User: The target is the transcription factor YdeB from Neobacillus mesonae.

Target sequence: MFQVGDYVVYPMQGAGVVEAIEEKEVLGEKRNYYVIKIPSSKMRVMIPVGKERKARIRLVSDRPTLEKVLNIFQHGQTDTTLSMKERYKINSDKLRTGNFKDGAEVVRDLMRINHNKALNQSEKQMLESARKLFVGELGLIKGISEKQATEWLKNKVV

Starting minibinder sequence: GVRIYVFNPNDPTLKPVPDETPFSDSVKIILRKYDEDDDDPIFTIEIKDDDDSDDEYNVIIDIV

The predicted pose of the binder on its target:
Amino acid sequence: MFQVGDYVVYPMQGAGVVEAIEEKEVLGEKRNYYVIKIPSSKMRVMIPVGKERKARIRLVSDRPTLEKVLNIFQHGQTDTTLSMKERYKINSDKLRTGNFKDGAEVVRDLMRINHNKALNQSEKQMLESARKLFVGELGLIKGISEKQATEWLKNKVV
Amino acid sequence: GVRIYVFNPNDPTLKPVPDETPFSDSVKIILRKYDEDDDDPIFTIEIKDDDDSDDEYNVIIDIV
Repeated sequence: MFQVGDYVVYPMQGAGVVEAIEEKEVLGEKRNYYVIKIPSSKMRVMIPVGKERKARIRLVSDRPTLEKVLNIFQHGQTDTTLSMKERYKINSDKLRTGNFKDGAEVVRDLMRINHNKALNQSEKQMLESARKLFVGELGLIKGISEKQATEWLKNKVV
Repeated sequence: GVRIYVFNPNDPTLKPVPDETPFSDSVKIILRKYDEDDDDPIFTIEIKDDDDSDDEYNVIIDIV
């Protein structure tokens, strides 16, 4: 159960903050909703209280988890034997989990591949989306802007 | 299941978001479900704004 002021991640949409818990009437039924501000998408998303797990909303990762993920990010291996179709499917599935580690692996692997050979259009779009999600959460963990997190990421990859 | 509603600060009327919803002459709200399973609320909500407005949108994701 989240509290006002908690930083949370909604899979595929981005990281945000619980601004309020408000009662809403929808189709004649009154329920309490978390009001989550997601700056990257210009949205306030309202999720029923008690449905956090079904919506796959999680708290933003803590600093120890960030440090573990960054170590995996820098030192993990990228499977270069996959076809483009297999790679796209695997990376799509990782992003769908909403897991911070899985998102980091997508960013790492696509950045490394792009360094050697330009990605196709679909993978370029996937990388851009995955990178925005990753730096959004990274910025909240480190207490820095998304712009600063993007620059930080550039200095850590390669 | 999951039901999705959108509204903006200037019009609090809840508007359902099936696949594509004309919000105004220049703004469309597009729902892209990642799975076809109604019990899995993983999806992307895309706001296509031809007028480049600064409006924020409120989205209610009603999970039953």

Model: All the structures and binding effects here come from computation, not measurement.

User: What does methionine in place of the binder's Val59, in strand 5, do?

Model: The starting design has no reliable pose on the target, so its residues' contacts are unknown. Predicted binding is about unchanged, and the start remains the incumbent. Met59 rests against target Met43 and pairs its backbone with target Arg44 and Met46. Such pairing needs no particular side chain, which may explain the tolerance.

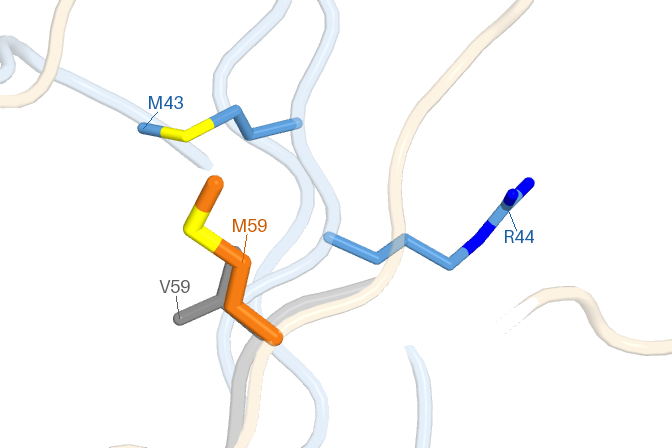
Methionine in place of Val59 beside target Met43 and Arg44, with the old side chain gray, the new one orange and target residues blue. Only one of the repeated predictions is pictured each time, with dashes for its possible hydrogen bonds; the text counts only contacts that most of the models share.

User: What about glutamine in place of Asp35 and serine in place of Glu56, in loops, with phenylalanine in place of Ile60 and glutamate in place of Val64, in strand 5?

Model: Together they make a poorer predicted binder and are dropped. The pose stays uncertain, and no single mutation can be blamed.

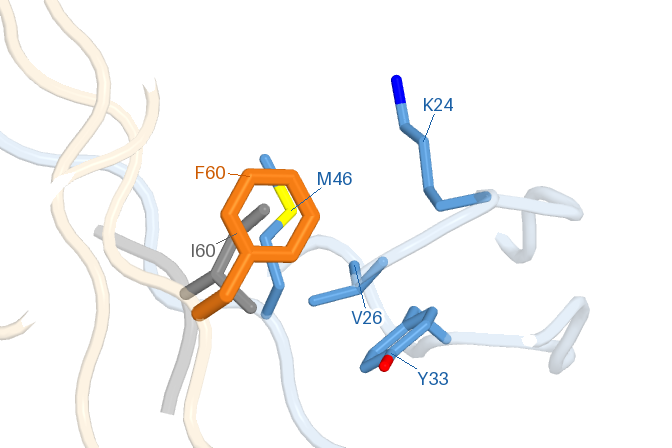
Phenylalanine in place of Ile60, with target Lys24, Val26, Tyr33 and Met46.

User: And glycine in place of Tyr34, in a binder loop?

Model: This is also a poorer predicted binder than the start, with no dependable pose. Glycine removes an aromatic ring and may loosen the loop, though no contacts confirm that.

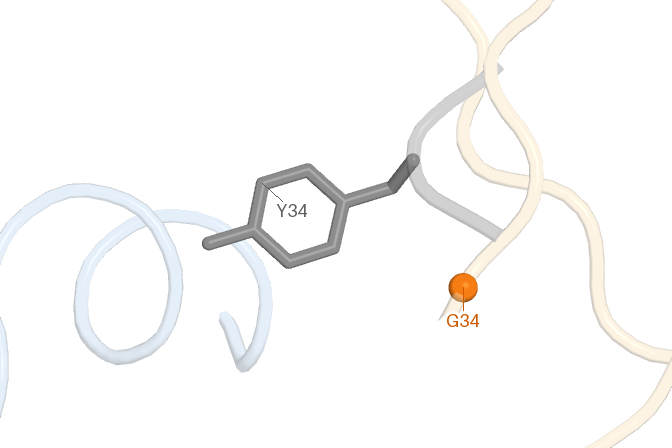
Glycine in place of Tyr34, with the old binder laid onto the new pose.

User: How does glutamate in place of Phe43, in the binder's strand 4, fare?

Model: The result is a poorer predicted binder whose placement is unresolved. Glutamate is charged and favors strands less than phenylalanine, and either property could matter.

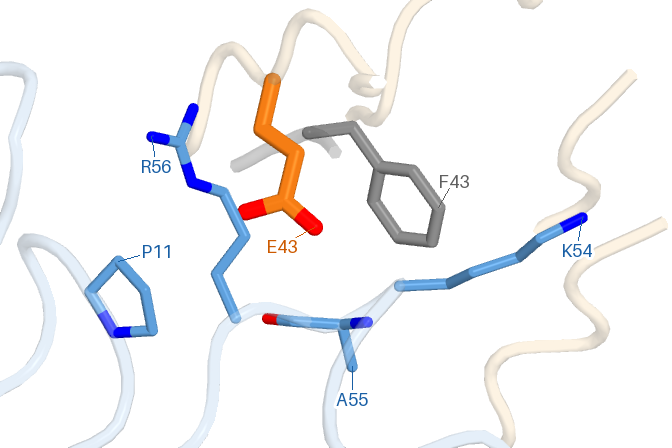
Glutamate in place of Phe43 near target Pro11, Lys54, Ala55 and Arg56, with the old binder laid onto the new pose.

User: What happens with threonine in place of the binder's loop residue Ser53?

Model: It is neither a better nor a poorer predicted binder, so serine stays. Thr53 makes a backbone hydrogen bond with target Lys42, and its extra methyl group seems to add little.

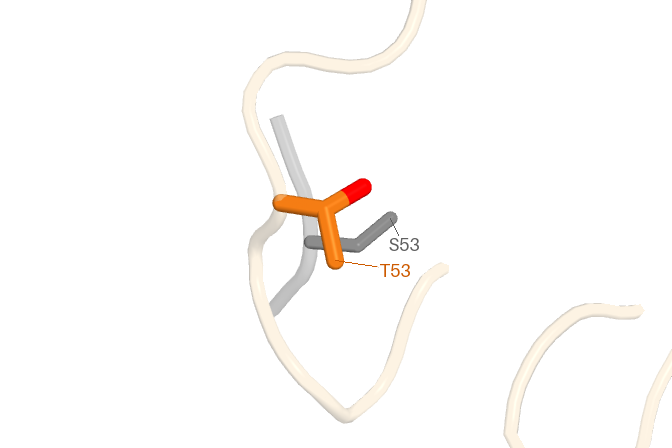
Threonine in place of the binder's Ser53.

User: And valine in place of Ile45, in strand 4?

Model: Predicted binding stays level, and the incumbent stands. The valine forms a backbone hydrogen bond with target Gln13 and lies against target Met43. Both side chains are branched and hydrophobic, so they probably serve alike.

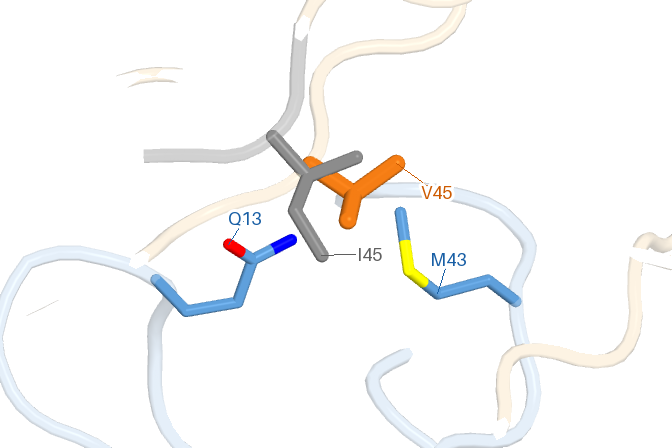
Valine in place of Ile45, with target Gln13 and Met43.

User: This step puts lysine in place of Tyr5 in strand 1, with proline in place of Ile42 and arginine in place of Glu56 in loops. What follows?

Model: A poorer predicted binder, again without a trustworthy pose. Added positive charge might suit this lysine- and arginine-rich site badly, or proline might strain its loop, but the effects cannot be separated.

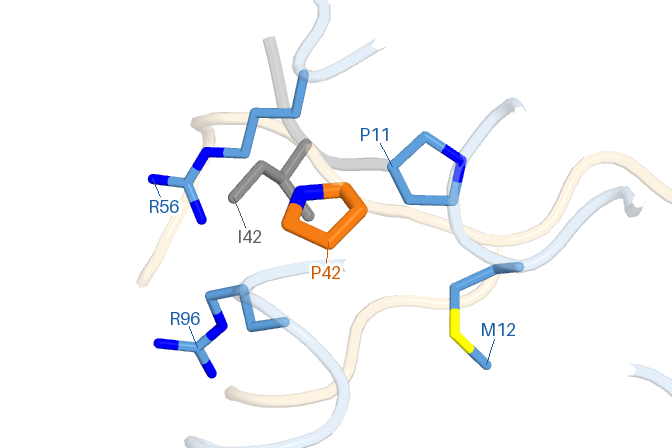
Proline in place of Ile42, with target Pro11, Met12, Arg56 and Arg96.

User: What about threonine in place of Asp62, in strand 5?

Model: That gives a poorer predicted binder, leaving the start as incumbent. Losing a negative charge may cost attraction to the basic site, though there is no firm pose to show it.

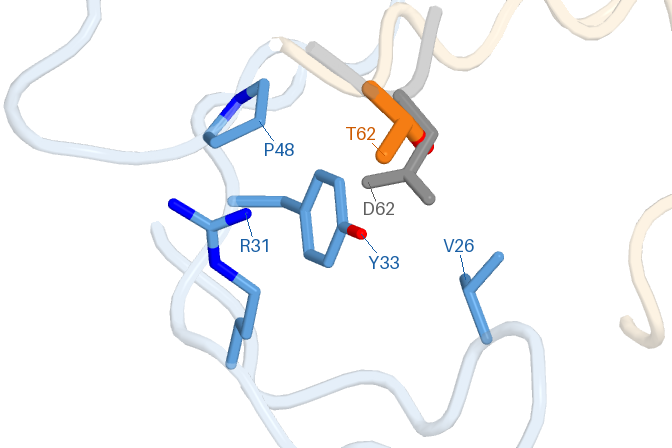
Threonine in place of Asp62, with target Val26, Arg31, Tyr33 and Pro48.

User: And isoleucine in place of Glu56, in the loop before strand 5?

Model: This design is a better predicted binder and becomes the incumbent. It has a defined pose, with Ile56 nestled against target Lys42, Met43 and Arg44. Lysine and arginine have long hydrocarbon stems beneath their charged tips, and with methionine these likely offer a hydrophobic patch. Serine and arginine here would suit it less, although both came with other mutations.

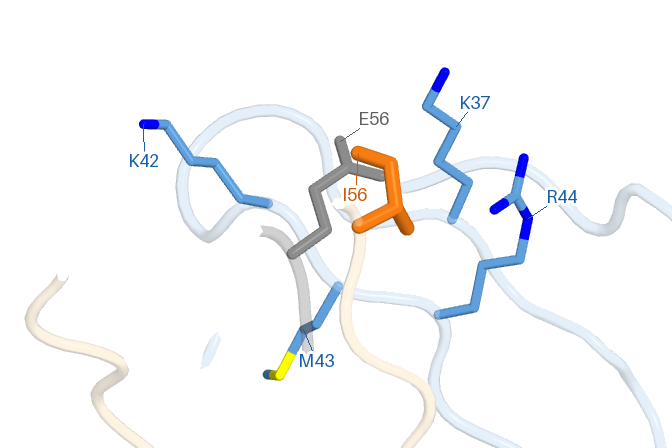
Isoleucine in place of Glu56, with target Lys37, Lys42, Met43 and Arg44.

User: What does valine in place of the binder's loop residue Lys15 do?

Model: Lys15 has no consistent contact with the target. Even so, the variant is a poorer predicted binder and is set aside. The pose becomes uncertain again, for reasons the contacts do not reveal.

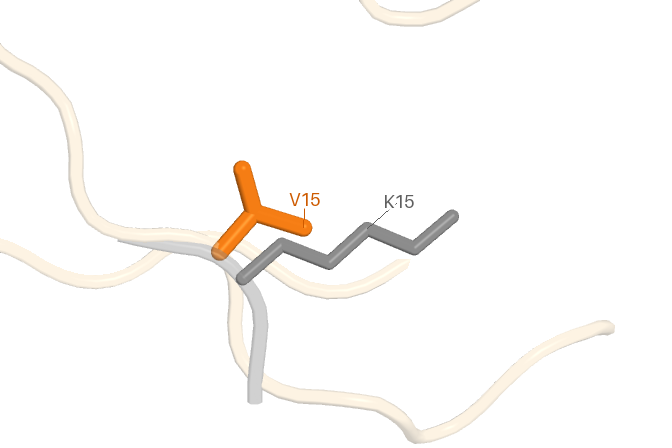
Valine in place of the binder's Lys15.

User: How about glutamate in place of Asp55, in a binder loop?

Model: Asp55 only grazes target Lys42. The mutation yields a better predicted binder and is carried forward. Glu55 still just brushes that lysine, but binder Asp40, Thr44 and Tyr57 now meet target Lys54, Gln13 and Lys42 respectively, while Asp40 loses its salt bridge to target Arg56. The benefit may come indirectly, through a resettled interface.

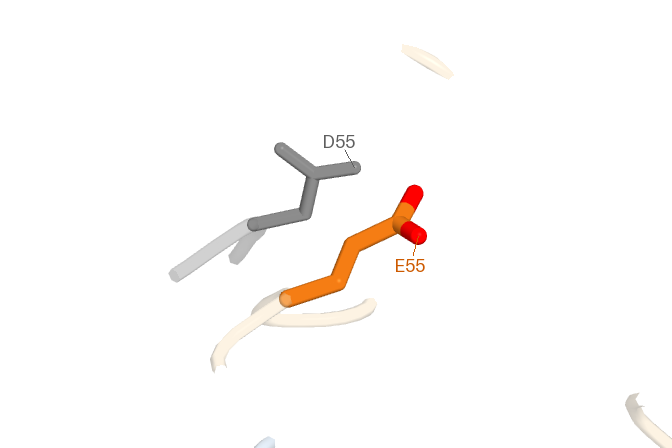
Glutamate in place of the binder's Asp55.

User: And valine in place of Arg3, in strand 1?

Model: Arg3 lies against target Leu27. With valine, the design is a poorer predicted binder, so arginine stays. Val3 makes no lasting target contact, binder Tyr5 and Leu14 lose target Val26, and binder Asp40 loses target Lys54. Valine is probably too short to hold this edge of the interface.

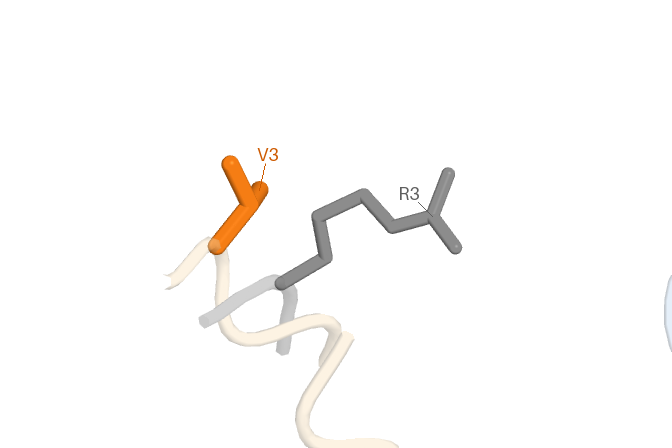
Valine in place of Arg3, with the old binder laid onto the new pose.

User: This step puts tyrosine in place of Phe7 in strand 1, valine in place of loop residue Ile42, and, in strand 4, lysine in place of Thr44 and valine in place of Ile45. How does it fare?

Model: Beforehand, Phe7 touches target Met46; Ile42 touches target Met12, Arg56 and Arg96; and Thr44 touches target Met12 and Gln13. Ile45 meets target Met43 and has a backbone hydrogen bond with Gln13.

The combination is a better predicted binder, and all four mutations enter the incumbent. Binder Tyr7 and Val45 keep their predecessors' contacts, while Val42 retains only Arg96 and Lys44 only Met12. Binder Phe43 gains a backbone hydrogen bond with target Gln13, but binder Asp40, Ile60 and Ile63 lose target Lys54, Tyr33 and Arg31 respectively. Strand 4 may sit better along Gln13, though no mutation can take individual credit, and valine at 45 made no clear difference alone.

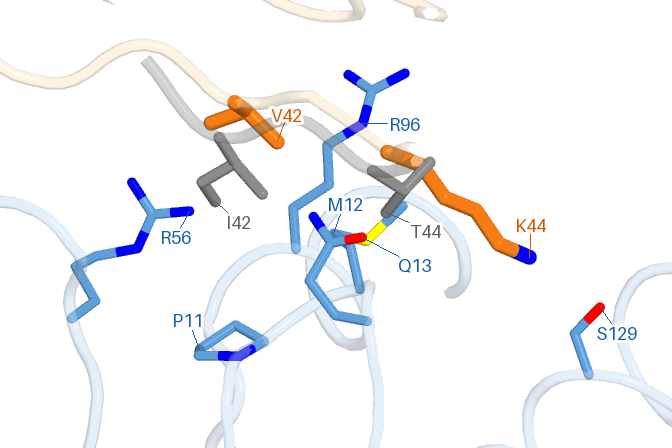
Valine in place of Ile42 and lysine in place of Thr44, with target residues including Met12, Gln13, Arg56 and Arg96.

User: What about glutamate in place of Phe43 and isoleucine in place of Val45, in the binder's strand 4, plus threonine in place of loop residue Asp51?

Model: Both strand residues have backbone hydrogen bonds with target Gln13, and Val45 also touches target Met43, while Asp51 has no regular partner. This is a far poorer predicted binder, and it is discarded. No reliable pose remains. Glutamate at 43 is the likeliest cause, since it was also unfavorable alone.

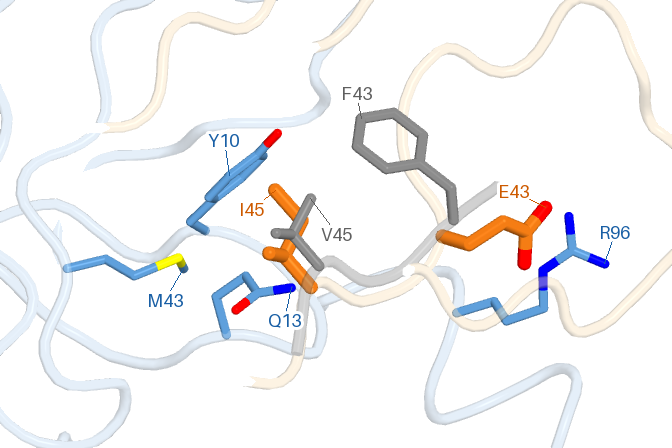
Glutamate in place of Phe43 and isoleucine in place of Val45, with target Tyr10, Gln13, Met43 and Arg96.

User: And tryptophan in place of Phe43 and glutamate in place of Asp49 in strand 4, histidine in place of loop residue Glu55, and valine in place of Ile60 in strand 5?

Model: Phe43 has its bond with target Gln13, Asp49 forms a salt bridge with target Lys42, Glu55 skims that lysine, and Ile60 touches target Val26 and Met46. The variant is a much poorer predicted binder, so the incumbent holds.

Trp43 makes its backbone bond with target Tyr10 instead, Glu49 and His55 preserve the old contacts, and Val60 trades Val26 for target Tyr33. Binder Val42 shifts from target Arg96 to Met12, binder Tyr57 stops leaning on Lys42, and binder Ile63 regains its backbone bond with target Arg31. The bulky tryptophan may displace strand 4, but this step does not isolate it.

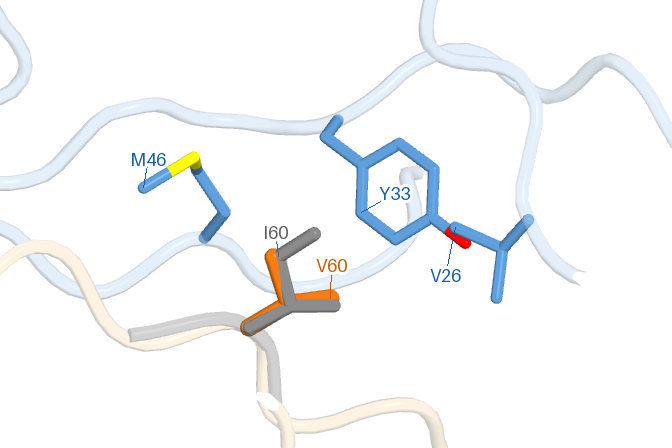
Valine in place of Ile60, with target Val26, Tyr33 and Met46.

User: What comes of threonine in place of Pro18, aspartate in place of Glu36 and glutamate in place of Asp39, all in binder loops?

Model: Pro18 and Glu36 have no stable target contacts, and Asp39 only just reaches target Lys54. A better predicted binder emerges and takes over as incumbent. The new residues engage the target no more than the old, so the contacts leave the gain unexplained.

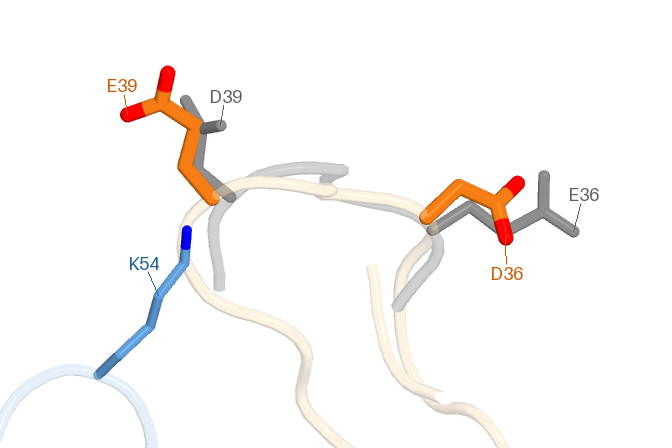
Glutamate in place of Asp39 and aspartate in place of Glu36, with target Lys54.

User: And glutamine in place of Val64, in strand 5?

Model: Val64 lightly brushes target Lys51 and Lys54. The two designs are comparable predicted binders, and valine is kept. Gln64 adds a backbone hydrogen bond with Lys51, perhaps worth little at a chain end where water competes.

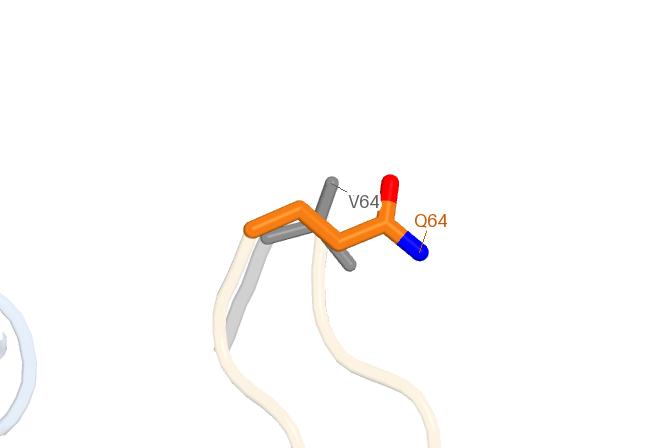
Glutamine in place of the binder's Val64.

User: Which design is best overall?

Model: The incumbent, a far better predicted binder than the start, with a confidently modelled interface. It carries Tyr7, Thr18, Asp36, Glu39, Val42, Lys44, Val45, Glu55 and Ile56.

Final sequence: GVRIYVYNPNDPTLKPVTDETPFSDSVKIILRKYDDDDEDPVFKVEIKDDDDSDEIYNVIIDIV

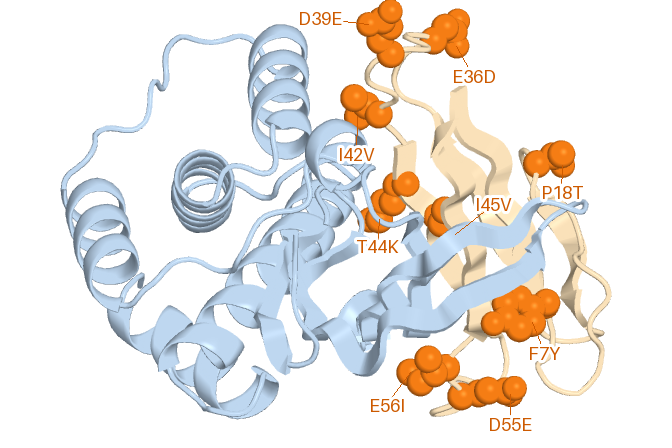
The whole final complex, with the target pale blue, the binder pale orange and side chains that differ from the start as orange spheres.

User: What does this target want from a binder?

Model: The predictions favor a strand, binder Tyr57 to Ile61, that pairs backbone to backbone with target Lys42, Arg44 and Met46. Just before it they favor hydrophobic isoleucine at 56, the mutation that first gives the incumbent a defined pose. Nonpolar binder side chains at 45, 47 and 59 cover target Met43, those at 7 and 60 cover target Met46, and Ile61 meets target Tyr10, Val45 and Ile47.

Around this core, binder Phe43 and Val45 make backbone bonds with target Gln13, and acidic binder Asp49 and Asp62 form salt bridges with target Lys42 and Arg31. The predictions also favor keeping the binder's long Arg3, its Lys15 and its Tyr34, which rests on target Met12. They disfavor glutamate at 43, glycine at 34, threonine at 62, and valine at 3 or 15. Tryptophan at 43 and replacements for Ile60 are suspect too, but appear only alongside other mutations.